An arginine on a loop of Lsai_1036, a UPF0125 protein from Legionellaceae, was the most distinctive residue of the site addressed by this nanobody. Arginine offers a partner a positive charge, hydrogen-bond donors and a long stem to lean against.

Target sequence: MIKVEVVYVPVTKAVVHRALDLKPGATVSDALHASEIYEIHPETRGYSVGIFSKQVSLAHVLKEGDRIEIYRPLILDPKESRRKKANVLSEKNKI

Starting nanobody (VHH): QVQLAETGGGLVQPGGARTLSCAASESIFRFSILGWYRQAPGKPRELVAEITDSGRTYYGDSLKGRFTISRDNAANTVNLQMNNLAPEDTALYYCNALLDRNGQIFNYWGQGTQVTVSS

Predicted structure:
């Protein structure tokens, strides 16, 4: 078994942090499904993922100790900013 | 333009079977993880099944064993065989594609096809 983690920071809720035991040869997709993140946070379906701040494919084979990070999409592309929803997301990330 | 088109919905008797099909554009089908989701009234959307471009499959917790996902590379379709249907399976069923290009993911949804399991 290999030990990996899935981490996601939602806009309005506490950080999701799931530790998983997977078979050797498991992929990022395997970890995402095992974490149940799509059920807990359906908005994450289709978000990009990374390992140690480097974006990876969903087919990427995991190693012991990998931490899968789910990235919220950037809302900067629309010049017209989607009203309240986009503003809420932007303002949460502003520090 | 990217398109996903579901077919095969409709009325089914309890215990019946039905196959849903989703046609994807060639550019989406070739490099995508393909799947089916469903949403019943008053419930959140849930995973039914997913199949990768290499053929690995995943199923939602309560649906495994009754439903089978497959892909048809010649027709550019992803199919969901549903067996032993019950009223609880009544939902709007959505085709989904995750196009993964070097870790950049593009998420496409179909309009959905209704499956209704009547008494």
């Amino acid at each position: 078994m290999i030990k990996v983690e899935v981490v996601y920071v939602p806009v309005t809720k506490a950080v999701v942090h799931r530790a998983l035991d997977l078979k050797p040869g498991a992929t990022v997709s395997d970890a995402l499904h095992a974490s149940e993140i799509y059920e807990i946070h359906p908005e994450t379906r289709g978000y990009s993922v990374g390992i140690f701040s480097k974006q990876v494919s969903l087919a990427h084979v995991l190693k012991e100790g990998d931490r899968i990070e789910i990235y919220r999409p950037l809302i900067l592309d629309p010049k017209e900013s989607r009203r309240k929803k986009a503003n809420v997301l932007s303002e949460k990330n502003k520090i | 333009q990217v398109q996903l088109a579901e077919t095969g919905g409709g009325l089914v008797q309890p215990g019946g079977a039905r196959t849903l099909s989703c046609a994807a554009s060639e550019s989406i089908f070739r490099f995508s993880i393909l799947g089916w989701y469903r949403q019943a009234p008053g419930k959140p959307r849930e995973l039914v099944a997913e199949i990768t471009d290499s053929g690995r499959t995943y199923y939602g917790d309560s649906l495994k064993g009754r439903f089978t996902i497959s892909r048809d590379n010649a027709a550019n379709t992803v199919n969901l065989q549903m067996n032993n249907l019950a009223p609880e399976d009544t939902a709007l069923y959505y085709c989904n594609a995750l196009l993964d290009r070097n870790g950049q993911i593009f998420n496409y949804w179909g309009q959905g096809t209704q499956v209704t399991v009547s008494s």

Every structure here, and every verdict on whether a mutation helped, hurt or preserved binding, came from computation and not from measurement. Numbering runs sequentially along each chain, without an antibody scheme. Each design was built on, and compared with, the best one so far, called the template.

In the starting model, target Arg45 was surrounded by binder Tyr37, Glu50, Asn96, Leu98 and Asn107. The binder's CDR2 faced helical target residues Asp30 and His33, while CDR1 and CDR3 converged on target Leu58, in a loop.

## Design 1: position 53

With aspartate 53 to leucine, predicted affinity stayed about the same. This CDR2 aspartate had no steady partner, and the leucine only grazed target Ala59, probably burying too little surface to matter. The mutation was not kept.

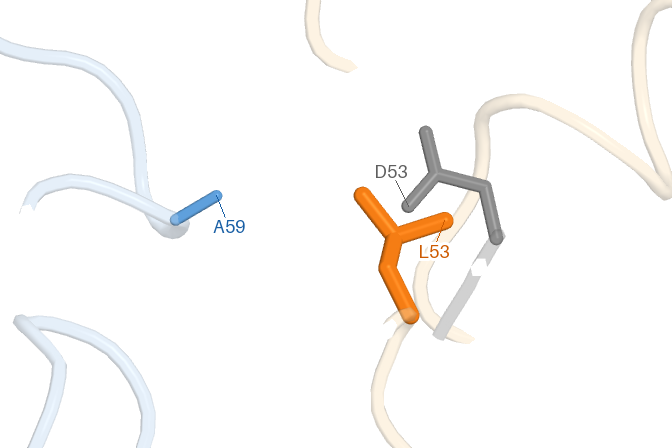
Aspartate 53 to leucine beside target Ala59, with the old side chain gray, the new one orange and target residues blue. Here and below, any dashes link polar atoms that lie close in one sampled model; a bond that most other predictions lack is treated as absent in the text.

## Design 2: positions 33 and 96

Isoleucine 33 to leucine plus asparagine 96 to aspartate was predicted to reduce affinity. In the template, Ile33 of CDR1 rested against target Leu58, and Asn96 of CDR3 hydrogen-bonded to target Arg45. An aspartate near an arginine looks attractive, but this design could not be placed reliably on the target. Neither mutation could be blamed separately, and both were dropped.

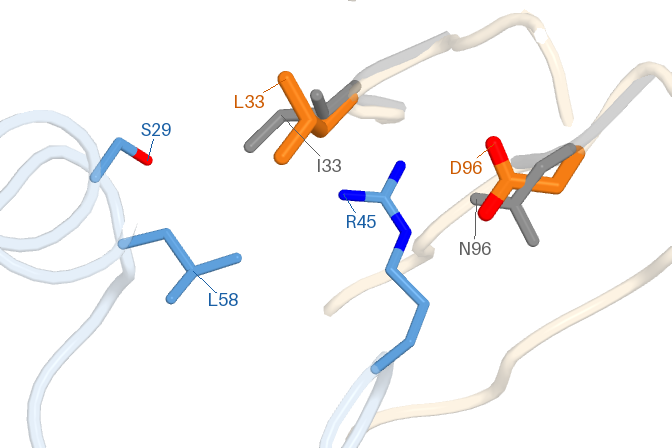
Isoleucine 33 to leucine and asparagine 96 to aspartate, overlaid on the template's pose near target Ser29, Arg45 and Leu58.

## Design 3: positions 50 and 58

Introducing glutamate 50 to glutamine and tyrosine 58 to phenylalanine lowered predicted binding. Binder Glu50 had formed a salt bridge with target Arg45 and a hydrogen bond with target His33, while binder Tyr58 hydrogen-bonded to target Asp30. Both CDR2 mutations roughly conserved shape but removed a charge or a hydroxyl. No dependable complex emerged, so lost polar bonding was only a likely cause. The template stood.

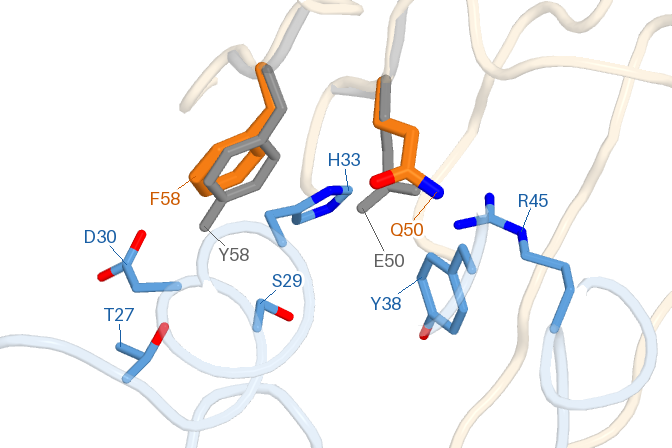
Glutamate 50 to glutamine and tyrosine 58 to phenylalanine, overlaid on the template's pose near target Asp30, His33 and Arg45.

## Design 4: positions 56 and 103

Next came arginine 56 to asparagine with glycine 103 to serine, and computed affinity worsened. Arg56 in CDR2 had paired with the charge of target Asp30, and the backbone of Gly103 in CDR3 had bonded to target Gln55. Asparagine cannot form a salt bridge, and serine allows fewer backbone shapes than glycine. Either could have mattered, but the binding geometry was uncertain. Neither was retained.

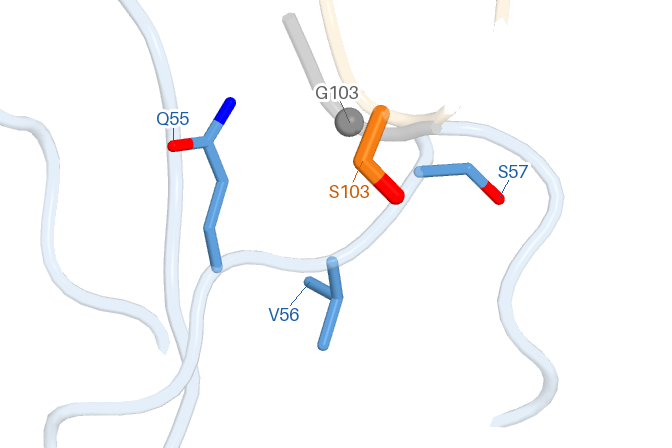
Glycine 103 to serine near target Gln55, Val56 and Ser57.

## Design 5: positions 56 and 100

Under arginine 56 to serine and aspartate 100 to methionine, modelled affinity moved downward. Asp100 in CDR3 had sat against target Ser57 and hydrogen-bonded to the backbone of target Leu58. Methionine is a poor substitute for such an acceptor, and serine could not maintain the salt bridge to target Asp30. Without a trustworthy pose, these remained inferences, and the template was unchanged.

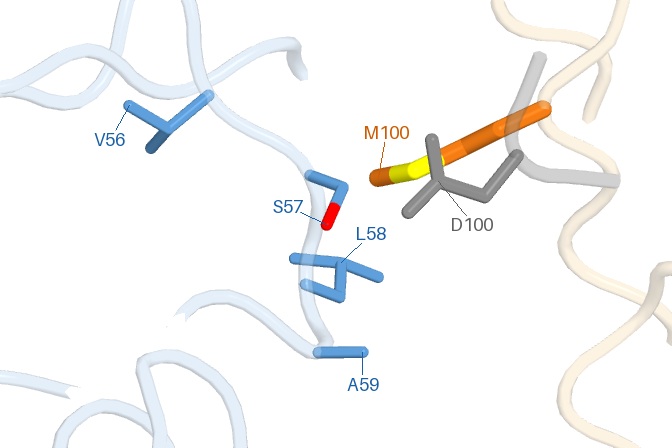
Aspartate 100 to methionine, overlaid on the template's pose near target Ser57, Leu58 and Ala59.

## Design 6: position 33

Isoleucine 33 to methionine was predicted to enhance affinity. Where the isoleucine had touched target Leu58, the methionine reached Ser29 and His33 on the target helix. A longer, unbranched and flexible side chain probably let CDR1 fit a surface that isoleucine could not reach. This design became the template.

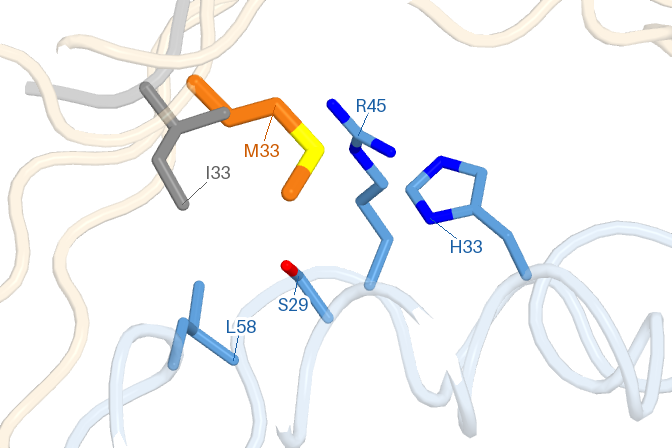
Isoleucine 33 to methionine among target Ser29, His33, Arg45 and Leu58.

## Design 7: position 107

Introducing asparagine 107 to aspartate lowered predicted binding. The CDR3 asparagine had hydrogen-bonded to the backbone of target Arg45 and touched target Gly46. Aspartate lay against both residues but made neither that bond nor a salt bridge, so it may have given up a donor for nothing in return. Elsewhere, binder Ser32 gained contact with target Leu58 while binder Asp100 lost its packing there. The mutation was set aside.

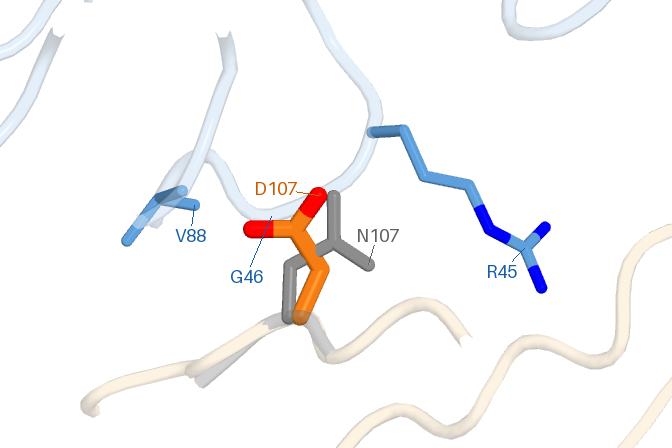
Asparagine 107 to aspartate near target Arg45 and Gly46, with the template overlaid on the new pose.

## Design 8: positions 105 and 107

Isoleucine 105 to phenylalanine was combined with asparagine 107 to aspartate, and computed affinity improved. Phe105 in CDR3 kept the isoleucine's contacts with target Gly46 and Leu58 and added target Val49. This time binder Asp107 did form a salt bridge with target Arg45. Binder Met33, Tyr58 and Leu98 also gained contacts with target Leu58, Ser29 and Tyr38, respectively.

Since the aspartate alone had hurt on the same template, the phenylalanine made the difference. Its broad ring may have seated CDR3 so that the charges could meet. Both mutations entered the template.

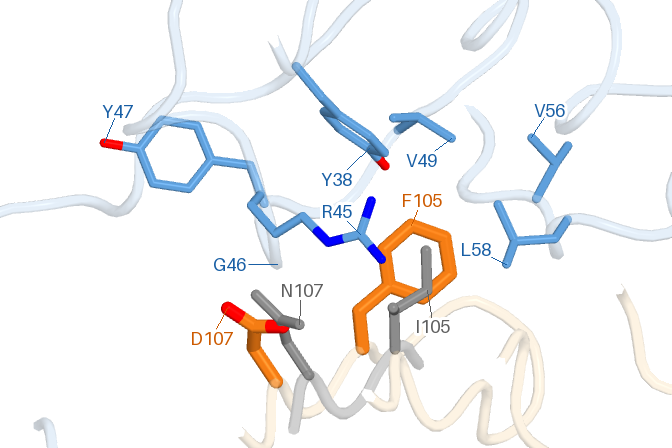
Isoleucine 105 to phenylalanine and asparagine 107 to aspartate near target Arg45, Gly46, Val49 and Leu58.

## Design 9: positions 96 and 98

With asparagine 96 to tyrosine and leucine 98 to glutamine, predicted affinity fell sharply. Binder Asn96 had hydrogen-bonded to target Arg45, and binder Leu98 had nestled against target Tyr38 and Arg45. Tyrosine may have crowded the arginine, or glutamine may have been too polar for the leucine's place. No reliable complex was available to tell, and the pair was discarded.

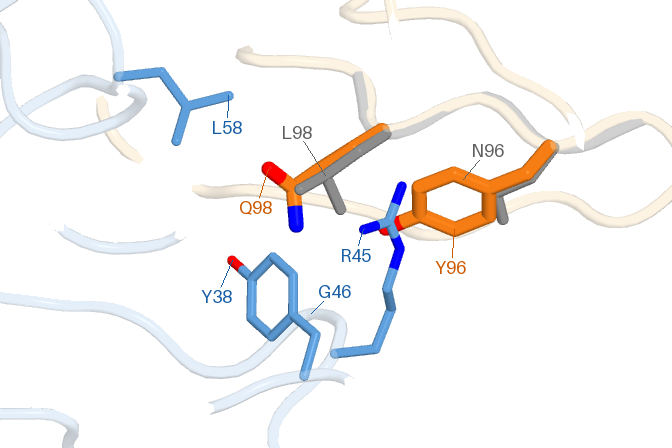
Asparagine 96 to tyrosine and leucine 98 to glutamine, overlaid on the template's pose near target Tyr38, Arg45 and Leu58.

## Design 10: positions 50 and 101

Glutamate 50 to tyrosine plus arginine 101 to lysine was predicted to reduce affinity greatly. Binder Glu50 had held a salt bridge to target Arg45, whereas Arg101 in CDR3 only brushed target Glu91 and Lys92. The bulky tyrosine was therefore the more natural suspect, but the mutations were not separated and the pose was unresolved. The template stayed.

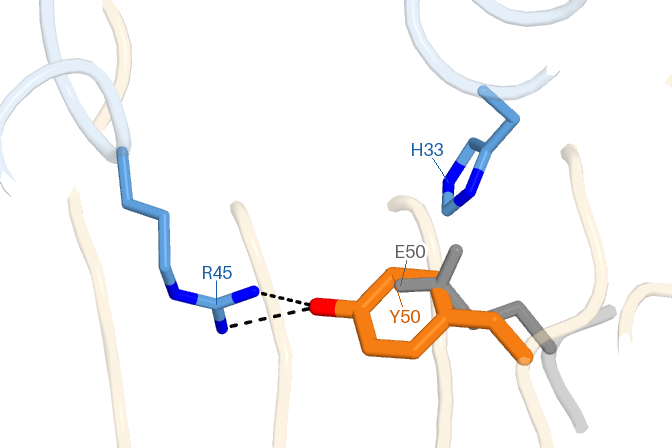
Glutamate 50 to tyrosine near target His33 and Arg45.

## Design 11: positions 50 and 53

Introducing glutamate 50 to leucine and aspartate 53 to leucine raised predicted binding by a large margin. The nanobody shifted on the target. Position 50 exchanged its salt bridge to target Arg45 for packing against target His33. Leu53, replacing an unengaged aspartate, lay against target Ser29, Leu58 and Ala59, with a backbone hydrogen bond to that serine. Binder Met33 and Thr52 also picked up target Ser29, and the threonine bonded to target Asp30. In exchange, Met33 left target Leu58, and binder framework Tyr37 let go of target Arg45.

Replacing two acids with leucines plausibly let CDR2 settle against a helix that carries its own negative charge. Leu53 alone had been neutral in the starting design, so its new contacts seemed to depend on context, while Leu50 was never tried alone. Both were carried forward.

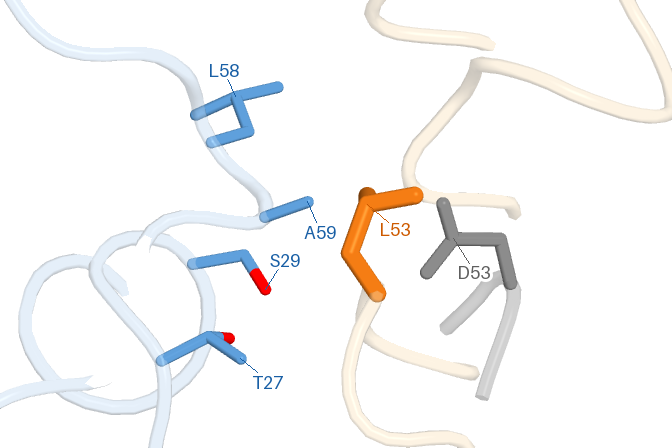
Aspartate 53 to leucine near target Ser29, Leu58 and Ala59, with the previous template overlaid on the new pose.

## Design 12: position 34

Leucine 34 to methionine followed, and computed affinity worsened. Neither residue at this CDR1 position made steady contact with the target, so direct contacts did not explain the result. Binder Arg56 lost its bond to the backbone of target Lys23 and its contact with target Ala26, hinting at an effect passed through the nanobody's own structure. Leucine was retained.

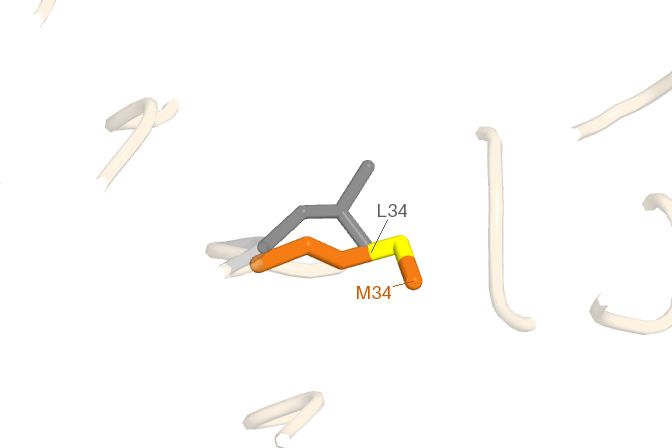
Leucine 34 to methionine, with no target residue near enough to be drawn.

## Design 13: position 105

Under phenylalanine 105 to methionine, modelled affinity declined. In the template, the ring spanned target Gly46, Tyr47, Ser48, Val49 and Leu58. Methionine kept these except for Tyr47, and binder Met33 gained a contact with target Tyr38. A flat, rigid ring probably covered this loop surface better than a flexible chain did, and Phe105 stayed.

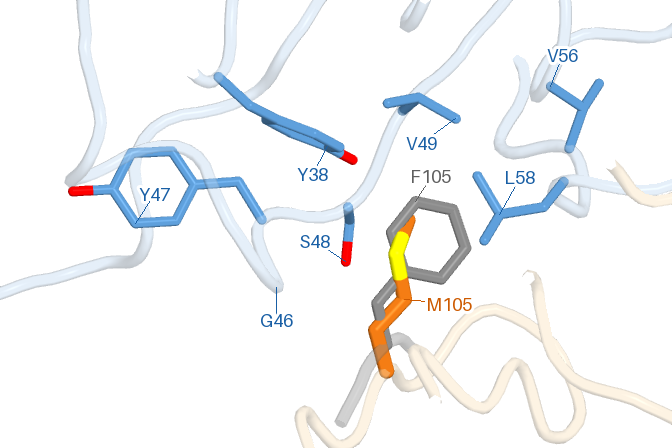
Phenylalanine 105 to methionine near target Gly46, Tyr47, Ser48, Val49 and Leu58.

## Design 14: positions 96 and 100

Asparagine 96 to aspartate plus aspartate 100 to alanine was predicted to weaken binding severely. Binder Asn96 had bonded to target Arg45, while binder Asp100 lay along target Ser57 and Leu58 and bonded to the latter's backbone. An alanine side chain cannot hydrogen-bond, and a new charge at 96 might have been costly to bury. The design found no convincing placement, leaving the cause open, and was dropped.

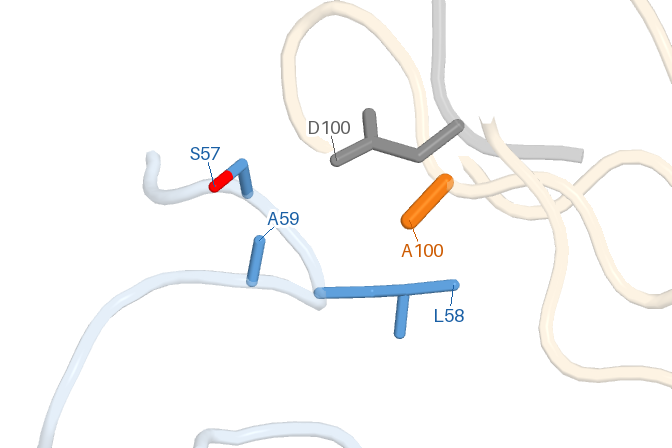
Aspartate 100 to alanine, overlaid on the template's pose near target Ser57, Leu58 and Ala59.

## Design 15: position 107

Introducing aspartate 107 to glutamate lowered predicted binding steeply. Both acids touched target Arg45 and formed a salt bridge with it, so the contacts did not account for the loss. The extra methylene may have imposed a strained geometry or made the side chain costlier to hold still. The template kept its aspartate.

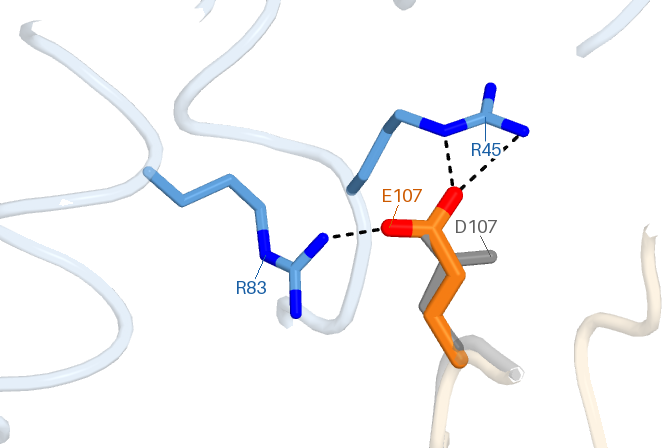
Aspartate 107 to glutamate near target Arg45 and Arg83, with the template overlaid on the new pose.

## Design 16: positions 100 and 105

Aspartate 100 to leucine came with phenylalanine 105 to tyrosine, and computed affinity was far worse. Leucine removed the polar group at a position that had bonded to the backbone of target Leu58. Tyrosine added a hydroxyl to the ring lying along target Gly46 through Val49, where it may have lacked room or a partner. The complex was too uncertain to distinguish these explanations, and neither mutation was kept.

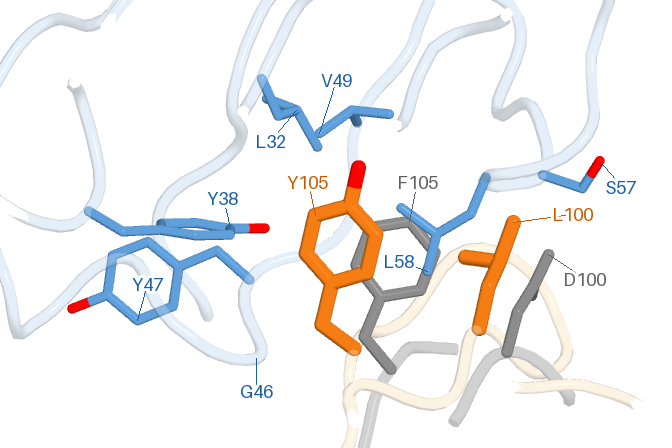
Aspartate 100 to leucine and phenylalanine 105 to tyrosine, overlaid on the template's pose near target Gly46, Tyr47, Val49, Ser57 and Leu58.

## Design 17: positions 53 and 54

With leucine 53 to histidine and serine 54 to tyrosine, predicted affinity dropped heavily. His53 held none of the leucine's contacts with target Ser29, Leu58 and Ala59. Tyr54 hydrogen-bonded to those residues instead, giving up the serine's bond to target Asp30.

The pose shifted, returning binder Tyr37 to target Arg45 and binder Met33 to target Leu58. Meanwhile, binder Met33 and Thr52 left target Ser29, and binder Leu50 left target His33. This resembled a reversal of design 11, suggesting that the new hydrogen bonds could not replace a close fit to the helix. The template was retained.

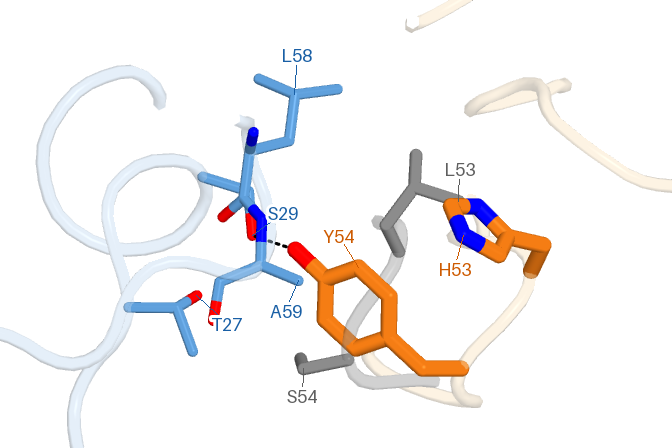
Leucine 53 to histidine and serine 54 to tyrosine near target Ser29, Leu58 and Ala59, with the template overlaid on the new pose.

## The resulting nanobody

Design 11 was the best overall, with a confidently modelled interface and far better predicted binding than the start. It carried isoleucine 33 to methionine, glutamate 50 to leucine, aspartate 53 to leucine, isoleucine 105 to phenylalanine and asparagine 107 to aspartate.

Final sequence: QVQLAETGGGLVQPGGARTLSCAASESIFRFSMLGWYRQAPGKPRELVALITLSGRTYYGDSLKGRFTISRDNAANTVNLQMNNLAPEDTALYYCNALLDRNGQFFDYWGQGTQVTVSS

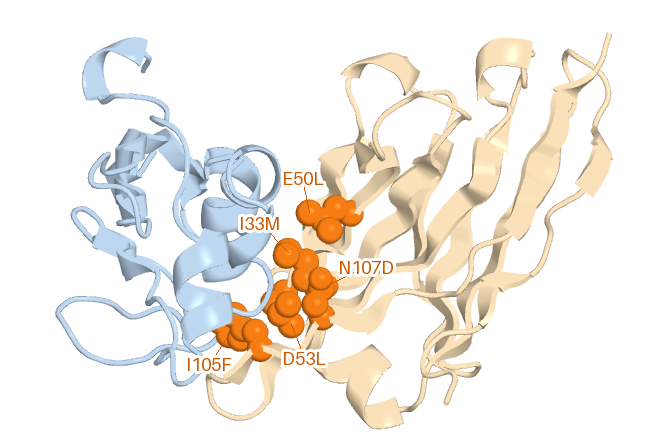
The whole final complex, with the target pale blue, the binder pale orange and side chains that differ from the start as orange spheres.

Along the target helix, the predictions favored nonpolar, nonaromatic binder side chains: Met33 and Leu53 against target Ser29, and Leu50 against target His33. Beside them, the hydroxyl-bearing binder residues Thr52, Ser54 and Tyr58 bonded to target Asp30, and binder Arg56 reached the backbone of target Lys23 and Pro24.

On the target loops, they favored a phenylalanine at binder position 105 and short polar partners for target Arg45, namely Asn96 and, when accompanied by that phenylalanine, Asp107. Binder Leu98 and Trp109 supplied further packing, while binder Asp100 and Gly103 hydrogen-bonded to target Leu58 and Gln55, respectively.

The clearest things to avoid in the binder, each predicted to hurt as a single mutation, were glutamate at 107, methionine at 34 or 105, and aspartate at 107 while 105 was still isoleucine. Mutations at 56, 96 or 100, and tyrosine at 50, 54 or 105, were also disfavored, but only in pairs, so those warnings were less certain.